Designing a nanobody against a Cardiobacterium DUF4878 protein

The target is a DUF4878 domain-containing protein from Cardiobacterium, and the sequence used here may cover only one domain. Its site is formed mostly by helices, with a strand and some loops, and mixes aromatic and aliphatic side chains with polar and charged ones.

Target sequence: MKKHLFPLIAALAFPLAHAADSALDAARLFFEAVRDQQGAAAVAQLAIPADQRDAFQKMIDNGDITRIFAEHGGIERFSIDETGVKDTQHQLVRVTVHSKDGNSAPFGDILIIHTDDRGWLVDARSF

Starting nanobody (VHH): EVQLVESGGGVVQPGGSLRLSCVASRIIISSIKVAWYRQTPGNQRDWLATIGRFGVTDYADSVKGRFTVSRDNAKNTVYLQMNSLRPEDTALYYCRDENRGYWGQGTLVTVSS

The two are predicted to dock like this:
Amino acid sequence: MKKHLFPLIAALAFPLAHAADSALDAARLFFEAVRDQQGAAAVAQLAIPADQRDAFQKMIDNGDITRIFAEHGGIERFSIDETGVKDTQHQLVRVTVHSKDGNSAPFGDILIIHTDDRGWLVDARSF
Amino acid sequence: EVQLVESGGGVVQPGGSLRLSCVASRIIISSIKVAWYRQTPGNQRDWLATIGRFGVTDYADSVKGRFTVSRDNAKNTVYLQMNSLRPEDTALYYCRDENRGYWGQGTLVTVSS
């Protein structure tokens, strides 16, 4: 009984080391982590100065970002659209927030950058 | 329509400090990326510092370590704390909504001995 539980728990609990294959995937993973208040997962998709990483993670974990949208019942989803501005190392995407009450509002244009060691990441300086 | 109003400019001696304010109306300040710029006569506006919606900051090399951008969401305000001021910091200072491209009216800072 315990053996069945341990393999199943381990398979479910272990987060992957990411390697987002596209800029759109990196953006999706980041904004889903923001919606779900998963600070470690959000930072894993983020290019951010090292001295600001822990503060950003804590802000997501505490719900500080998602609280802005509580007036509309919370975040249902983000939609991410290509802008056509891209090269081999950069892609600019347009992000819209869709709230649970049906409200939609622009989040903004967000830069996704390709790094040698971590693949595509959201660039925190584009917020 | 979004409005940004700068204040806090004035005359200060070299080595002194000044805090500029950028108060937003008709928009929540934490929903936009705000930057500070400055301009001297006959020149382009120079970027100085930015604070993003999630509080991530960035600085031009010329002011890094001396200037600090911050935000107070309750007052709907972004600040620029300017320390160790130099005569070459004399300029008209603007805040800007980086998402929409709107500028404030500017506040004058004079650093003179």

Every structure and binding effect described here comes from computation, not measurement. Residues are numbered sequentially along each chain, without an antibody numbering scheme. Each step mutates the nanobody and is compared with the reference, the best design so far. The first reference is the starting design, which the prediction cannot place reliably on the target.

Step 1 is G52R in CDR2, and it ranks lower. A long, positive side chain replaces glycine, but neither version has a dependable binding mode, so contacts cannot explain the drop.

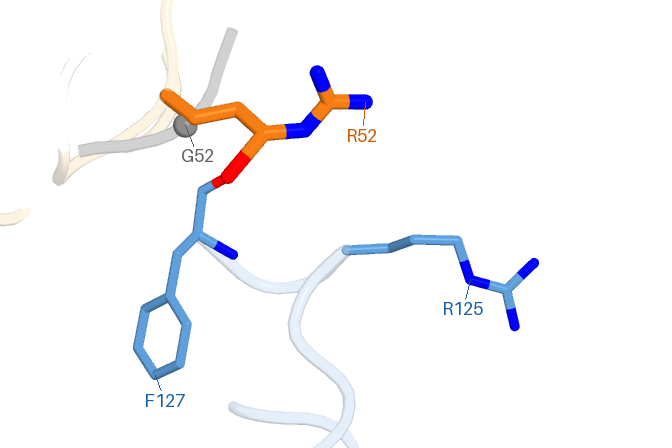
G52R near target R125 and F127, with the old side chain gray, the new one orange and target residues blue. Here and below, any dashes link polar atoms that lie close in one sampled model; the discussion ignores those that don't recur across predictions.

Step 2 combines S31F and K33N in CDR1 and comes out behind in the prediction. The pair adds an aromatic ring and removes a positive charge. Placement remains uncertain, and the two effects cannot be separated.

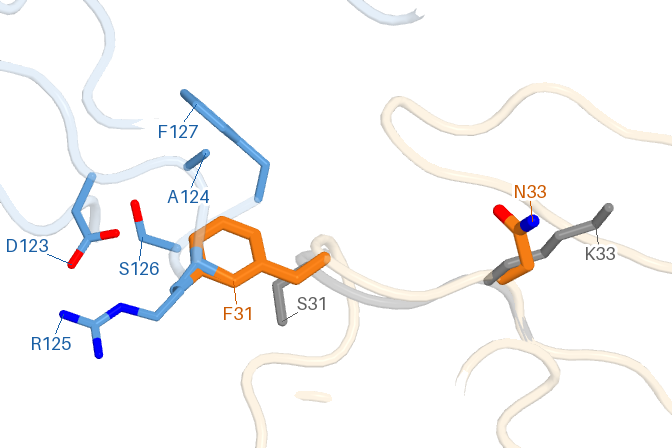
S31F and K33N with target residues D123 to F127, the old binder laid onto the new pose.

In step 3, F54K and D58M in CDR2 are together expected to hurt. One trades a ring for a positive charge, the other an acid for a hydrophobic chain. There is still no trustworthy complex to interpret.

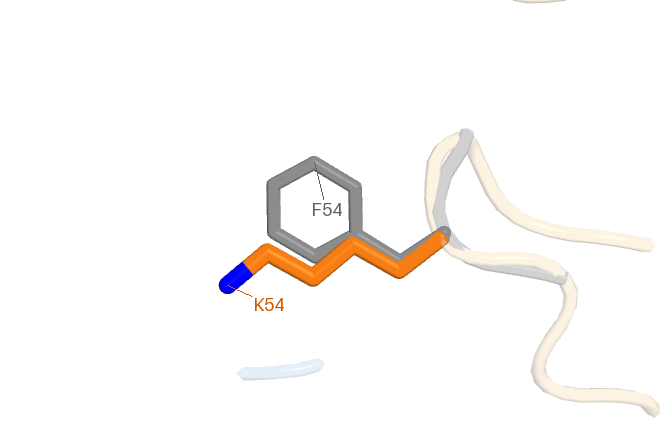
F54K, with the old binder laid onto the new pose and no target residue close enough to draw.

Step 4 makes R53Y and F54Y in CDR2, and predicted affinity decreases. The adjacent tyrosines cost the loop a charge and give it hydroxyl groups, without settling where the nanobody sits.

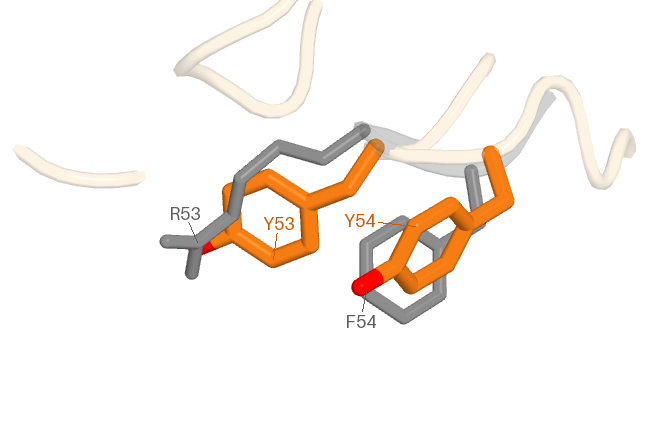
R53Y and F54Y, with the old binder laid onto the new pose and no target residue close enough to draw.

Step 5 pairs G52E with V56I in CDR2 and ranks lower. The added acid and the slightly larger hydrophobic side chain leave the binding mode unresolved, so neither can be singled out. The starting design remains the reference.

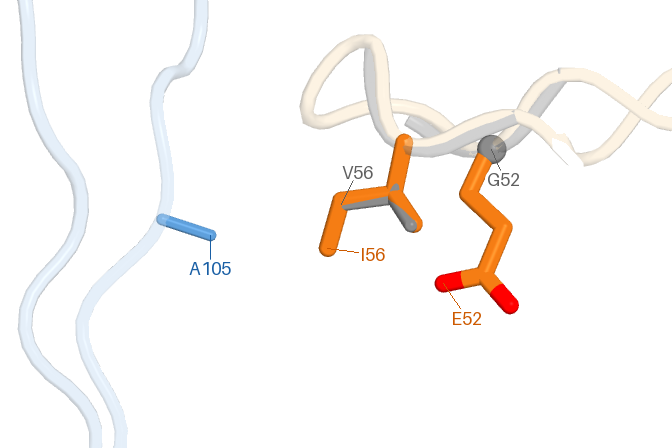
G52E and V56I with target A105, the old binder laid onto the new pose.

Step 6 is G55W in CDR2, and it comes out far ahead in the prediction. The nanobody now takes up a defined position, with W55 lying against target M59, I65 and I68. Glycine has no side chain to offer these hydrophobic residues, whereas the broad indole ring can cover them and probably anchors the loop. G55W is carried forward into the reference.

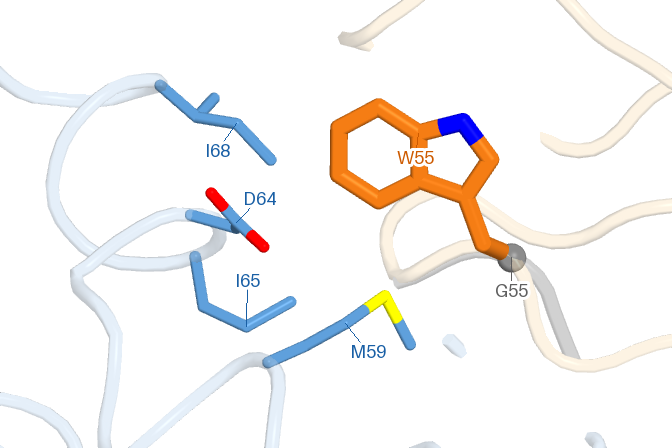
G55W with target M59, D64, I65 and I68.

Step 7 combines S31K in CDR1 with V56I in CDR2, and predicted affinity increases. Nanobody S31 had no stable contact, while K31 just reaches the oppositely charged target E71. Nanobody V56 rested against target F56 and A124, and isoleucine, one carbon larger, keeps these and adds target I48. Meanwhile, nanobody K33 loses its packing against target F127. Either mutation could account for the gain, and both join the reference.

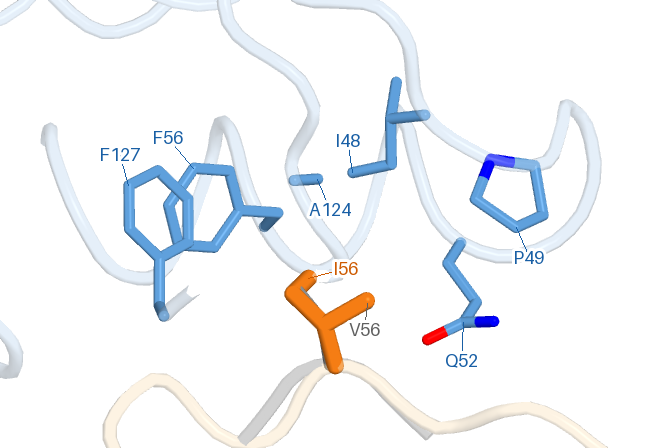
V56I with target I48, P49, Q52, F56, A124 and F127.

Step 8, K33Q in CDR1, is predicted to be damaging. Nanobody K33 hydrogen-bonds to the backbone of target R125. Glutamine keeps that bond, adds one to the backbone of target F127 and also leans on that residue. The extra contacts do not explain the result. Lysine's positive charge may matter more than they do, and K33 stays.

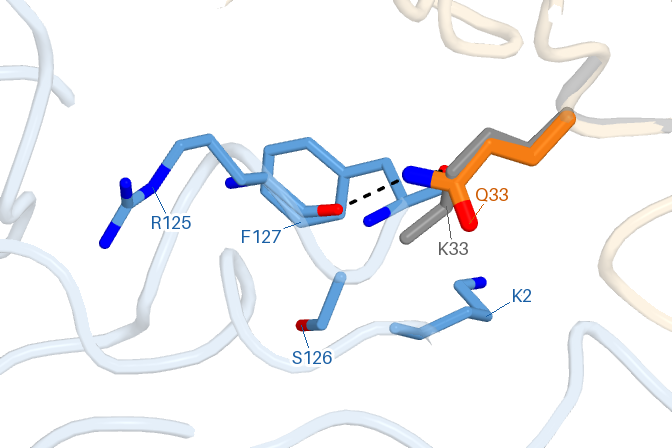
K33Q with target K2, R125, S126 and F127, the old binder laid onto the new pose.

Step 9 is I28S in CDR1, which ranks higher. Neither isoleucine nor serine makes lasting contact with the target, so any benefit is presumably indirect. A small polar residue might suit the loop's shape or its exposure to solvent better. I28S becomes part of the reference.

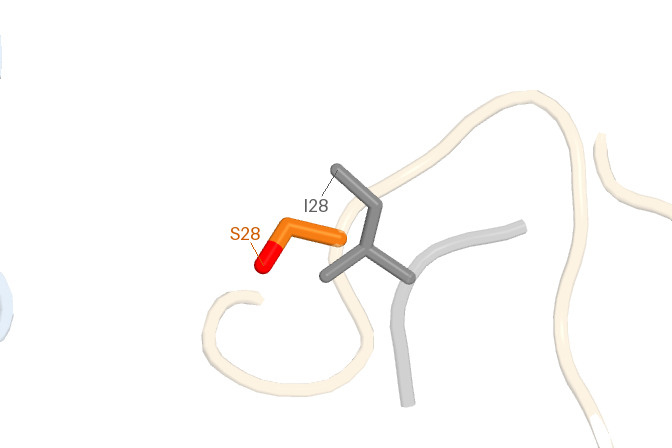
I28S, with no target residue close enough to draw.

With G52D in CDR2, step 10 falls far behind in the prediction. Nanobody G52 grazes target F127, and with aspartate the complex is no longer reliably placed. Arginine here also ranked lower, so the likely issue is lack of room, or a backbone shape that needs glycine, more than the sign of the charge.

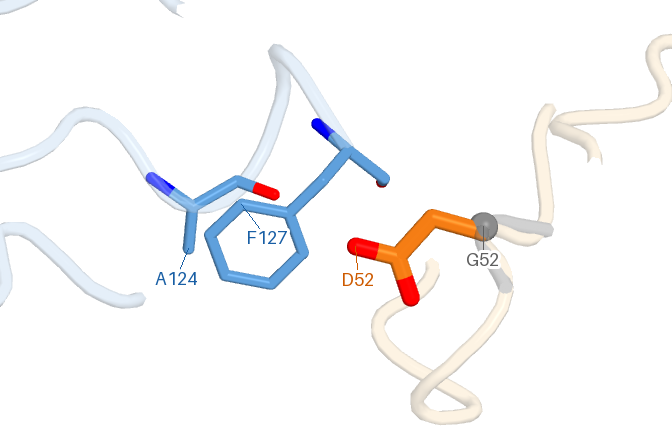
G52D with target A124 and F127, the variant laid onto the earlier design's pose.

In step 11, T57N in CDR2 sharply decreases predicted affinity. Both threonine and asparagine hydrogen-bond to target Q52 through their backbone, so the contacts do not account for the loss. Threonine's branched side chain favors an extended backbone and may help hold this stretch in shape.

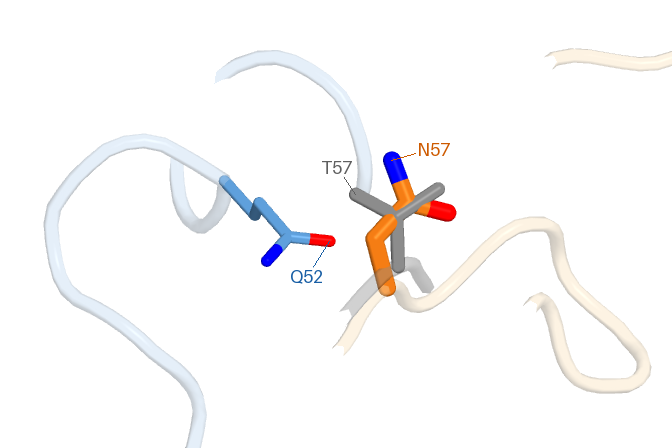
T57N with target Q52.

Step 12 brings together S30G in CDR1 and I56S in CDR2, and ranks much lower. In the reference, nanobody S30 brushes target I68, and I56 nestles against target I48, F56 and A124. The variant has no dependable binding mode. Putting a small polar residue in that hydrophobic patch is a plausible cause, but a more flexible CDR1 could also contribute.

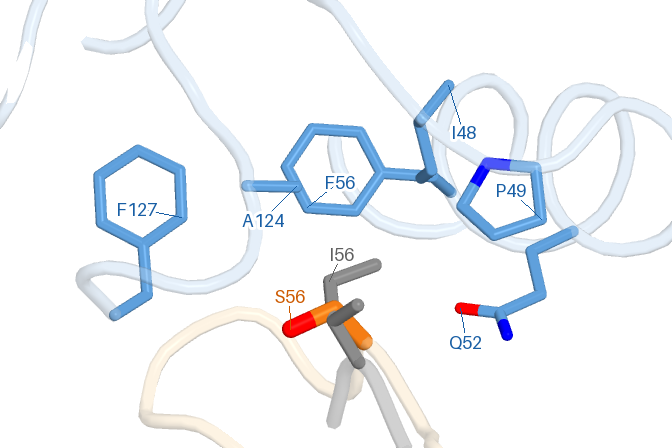
I56S with target I48, P49, Q52, F56, A124 and F127.

Step 13, F54M in CDR2, is expected to hurt badly. Nanobody F54 sits in a pocket lined by target F56, I65, I68, F69, F107 and F127. Methionine keeps most of these neighbors but loses I68. Hydrophobicity alone seems insufficient: a flat, rigid ring probably fills this aromatic pocket better than a flexible chain does.

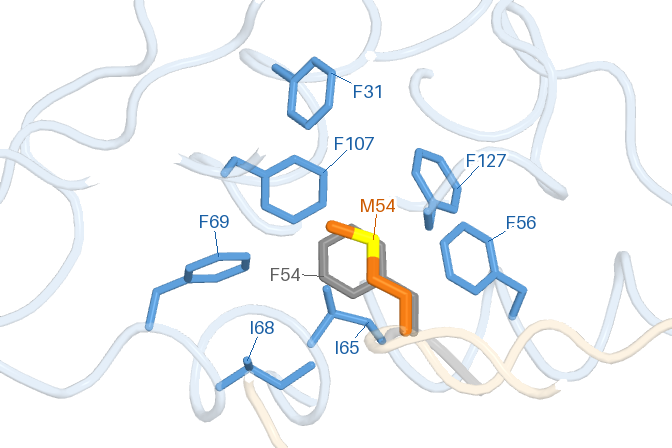
F54M with target F56, I65, I68, F69, F107 and F127.

Step 14 is K31R in CDR1, and it is predicted to be tolerated, ranking about level. In the current reference, nanobody K31 forms a salt bridge with target E71, and arginine does the same. Either positive side chain appears to serve, and the reference keeps lysine.

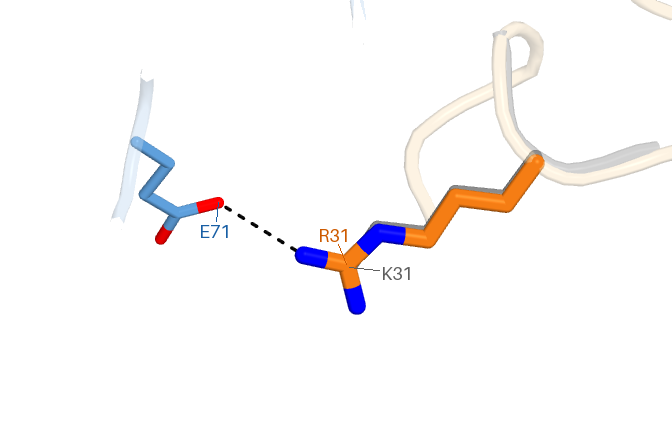
K31R with target E71.

Step 15 combines G52T and R53Y in CDR2 and comes out far behind in the prediction. Nanobody G52 lightly contacts target F127, while R53 lies along target F107 and hydrogen-bonds to its backbone. With both replaced, the placement becomes uncertain. Crowding at position 52 would fit the other variants there, but losing the arginine's contacts could matter as well.

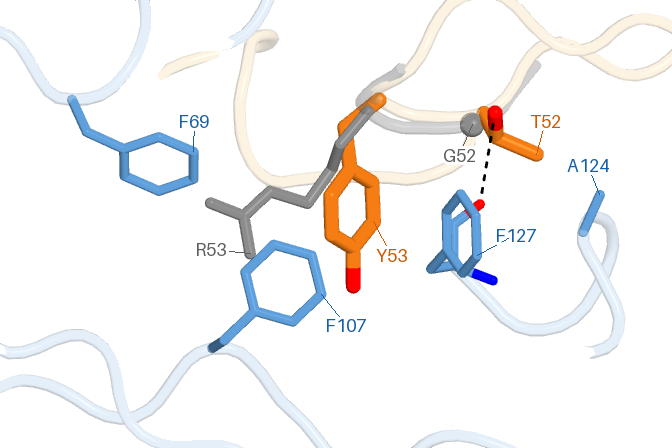
G52T and R53Y with target F69, F107, A124 and F127.

In step 16, K33Y in CDR1 is predicted to be strongly damaging. Nanobody K33 has its hydrogen bond to the backbone of target R125, whereas the tyrosine variant has no convincing position on the target. Both glutamine and tyrosine remove the charge, and the bulky ring may additionally be hard to fit.

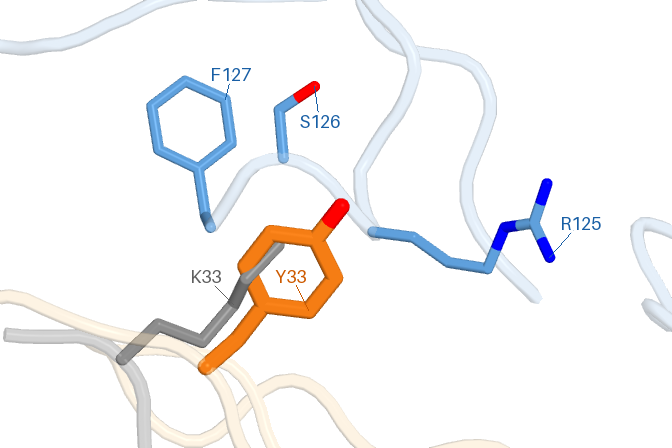
K33Y with target R125, S126 and F127.

Step 17 is I56Y in CDR2, and predicted affinity decreases steeply. Tyrosine retains isoleucine's contacts with target I48 and A124, but gives up target F56 and reaches target P49 and R125 instead. Elsewhere, nanobody K33 gains contact with target F127, and nanobody D58 loses its salt bridge to target R125. The ring seems too large for the isoleucine's space and may disturb the neighboring charge pair.

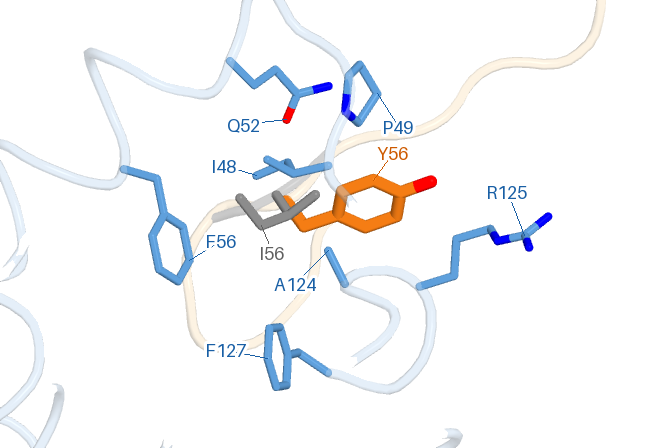
I56Y with target I48, P49, F56, A124 and R125.

Step 18, F54Y in CDR2, ranks far lower. Adding just a hydroxyl to the ring held among target F56, I65, I68, F69, F107 and F127 leaves the complex without a reliable arrangement. The pocket probably offers neither space nor a hydrogen-bonding partner for this polar group.

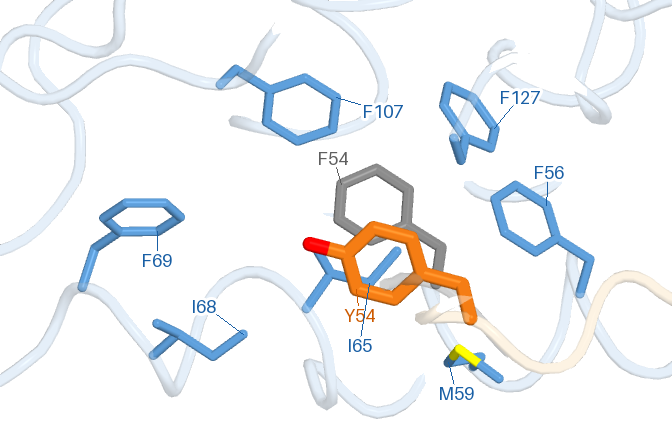
F54Y with target F56, M59, I65, I68, F69, F107 and F127.

Step 19 is I56M in CDR2, and it is expected to hurt considerably. Isoleucine fits against target I48, F56 and A124, but with methionine the prediction no longer settles on a binding mode. Taken with the serine and tyrosine variants, this suggests that the patch prefers a compact, branched hydrophobic side chain.

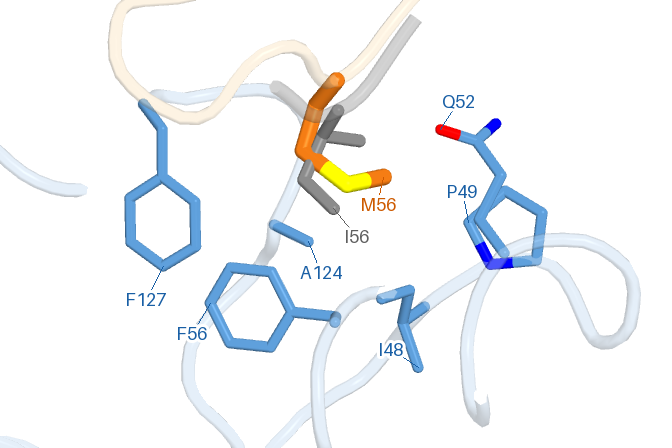
I56M with target I48, P49, Q52, F56, A124 and F127.

The best design overall is the reference from step 9, carrying I28S, S31K, G55W and V56I. It ranks far higher than the start, although its predicted interface is only moderately confident.

Final nanobody: EVQLVESGGGVVQPGGSLRLSCVASRISISKIKVAWYRQTPGNQRDWLATIGRFWITDYADSVKGRFTVSRDNAKNTVYLQMNSLRPEDTALYYCRDENRGYWGQGTLVTVSS

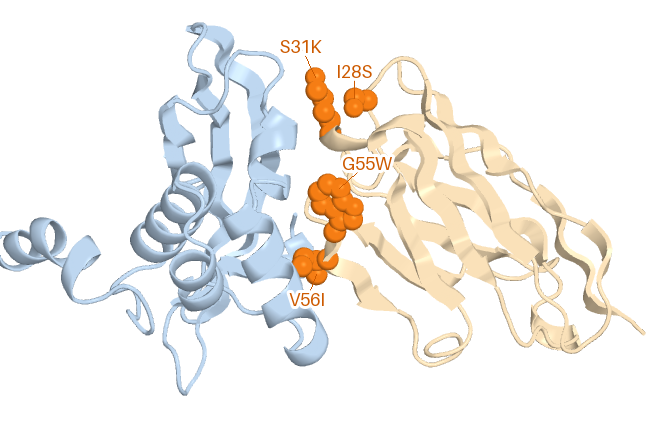
The whole final complex, with the target pale blue, the nanobody pale orange and side chains that differ from the start as orange spheres.

Against this target, the predictions favor an interface carried by a hydrophobic run in the nanobody's CDR2. They favor phenylalanine at 54 for the target's aromatic pocket, tryptophan at 55 over target M59, I65 and I68, and a branched aliphatic residue at 56 against target I48, F56 and A124. Tryptophan is the mutation that first gives a defined complex, while isoleucine's advantage over valine is never tested alone.

Around this core, the favored design has polar contacts: nanobody R53 to the backbone of target F107, T57 to target Q52, D58 to target R125, and K33 to the backbone of that same arginine. Lysine or arginine at nanobody position 31 pairs with target E71, and serine is preferred to isoleucine at 28, away from the interface.

In the nanobody, the predictions argue against replacing G52, exchanging K33 for a neutral residue, or putting asparagine at 57. They also disfavor methionine or tyrosine at either 54 or 56, where close shape matching appears to count for more than size or hydrophobicity alone.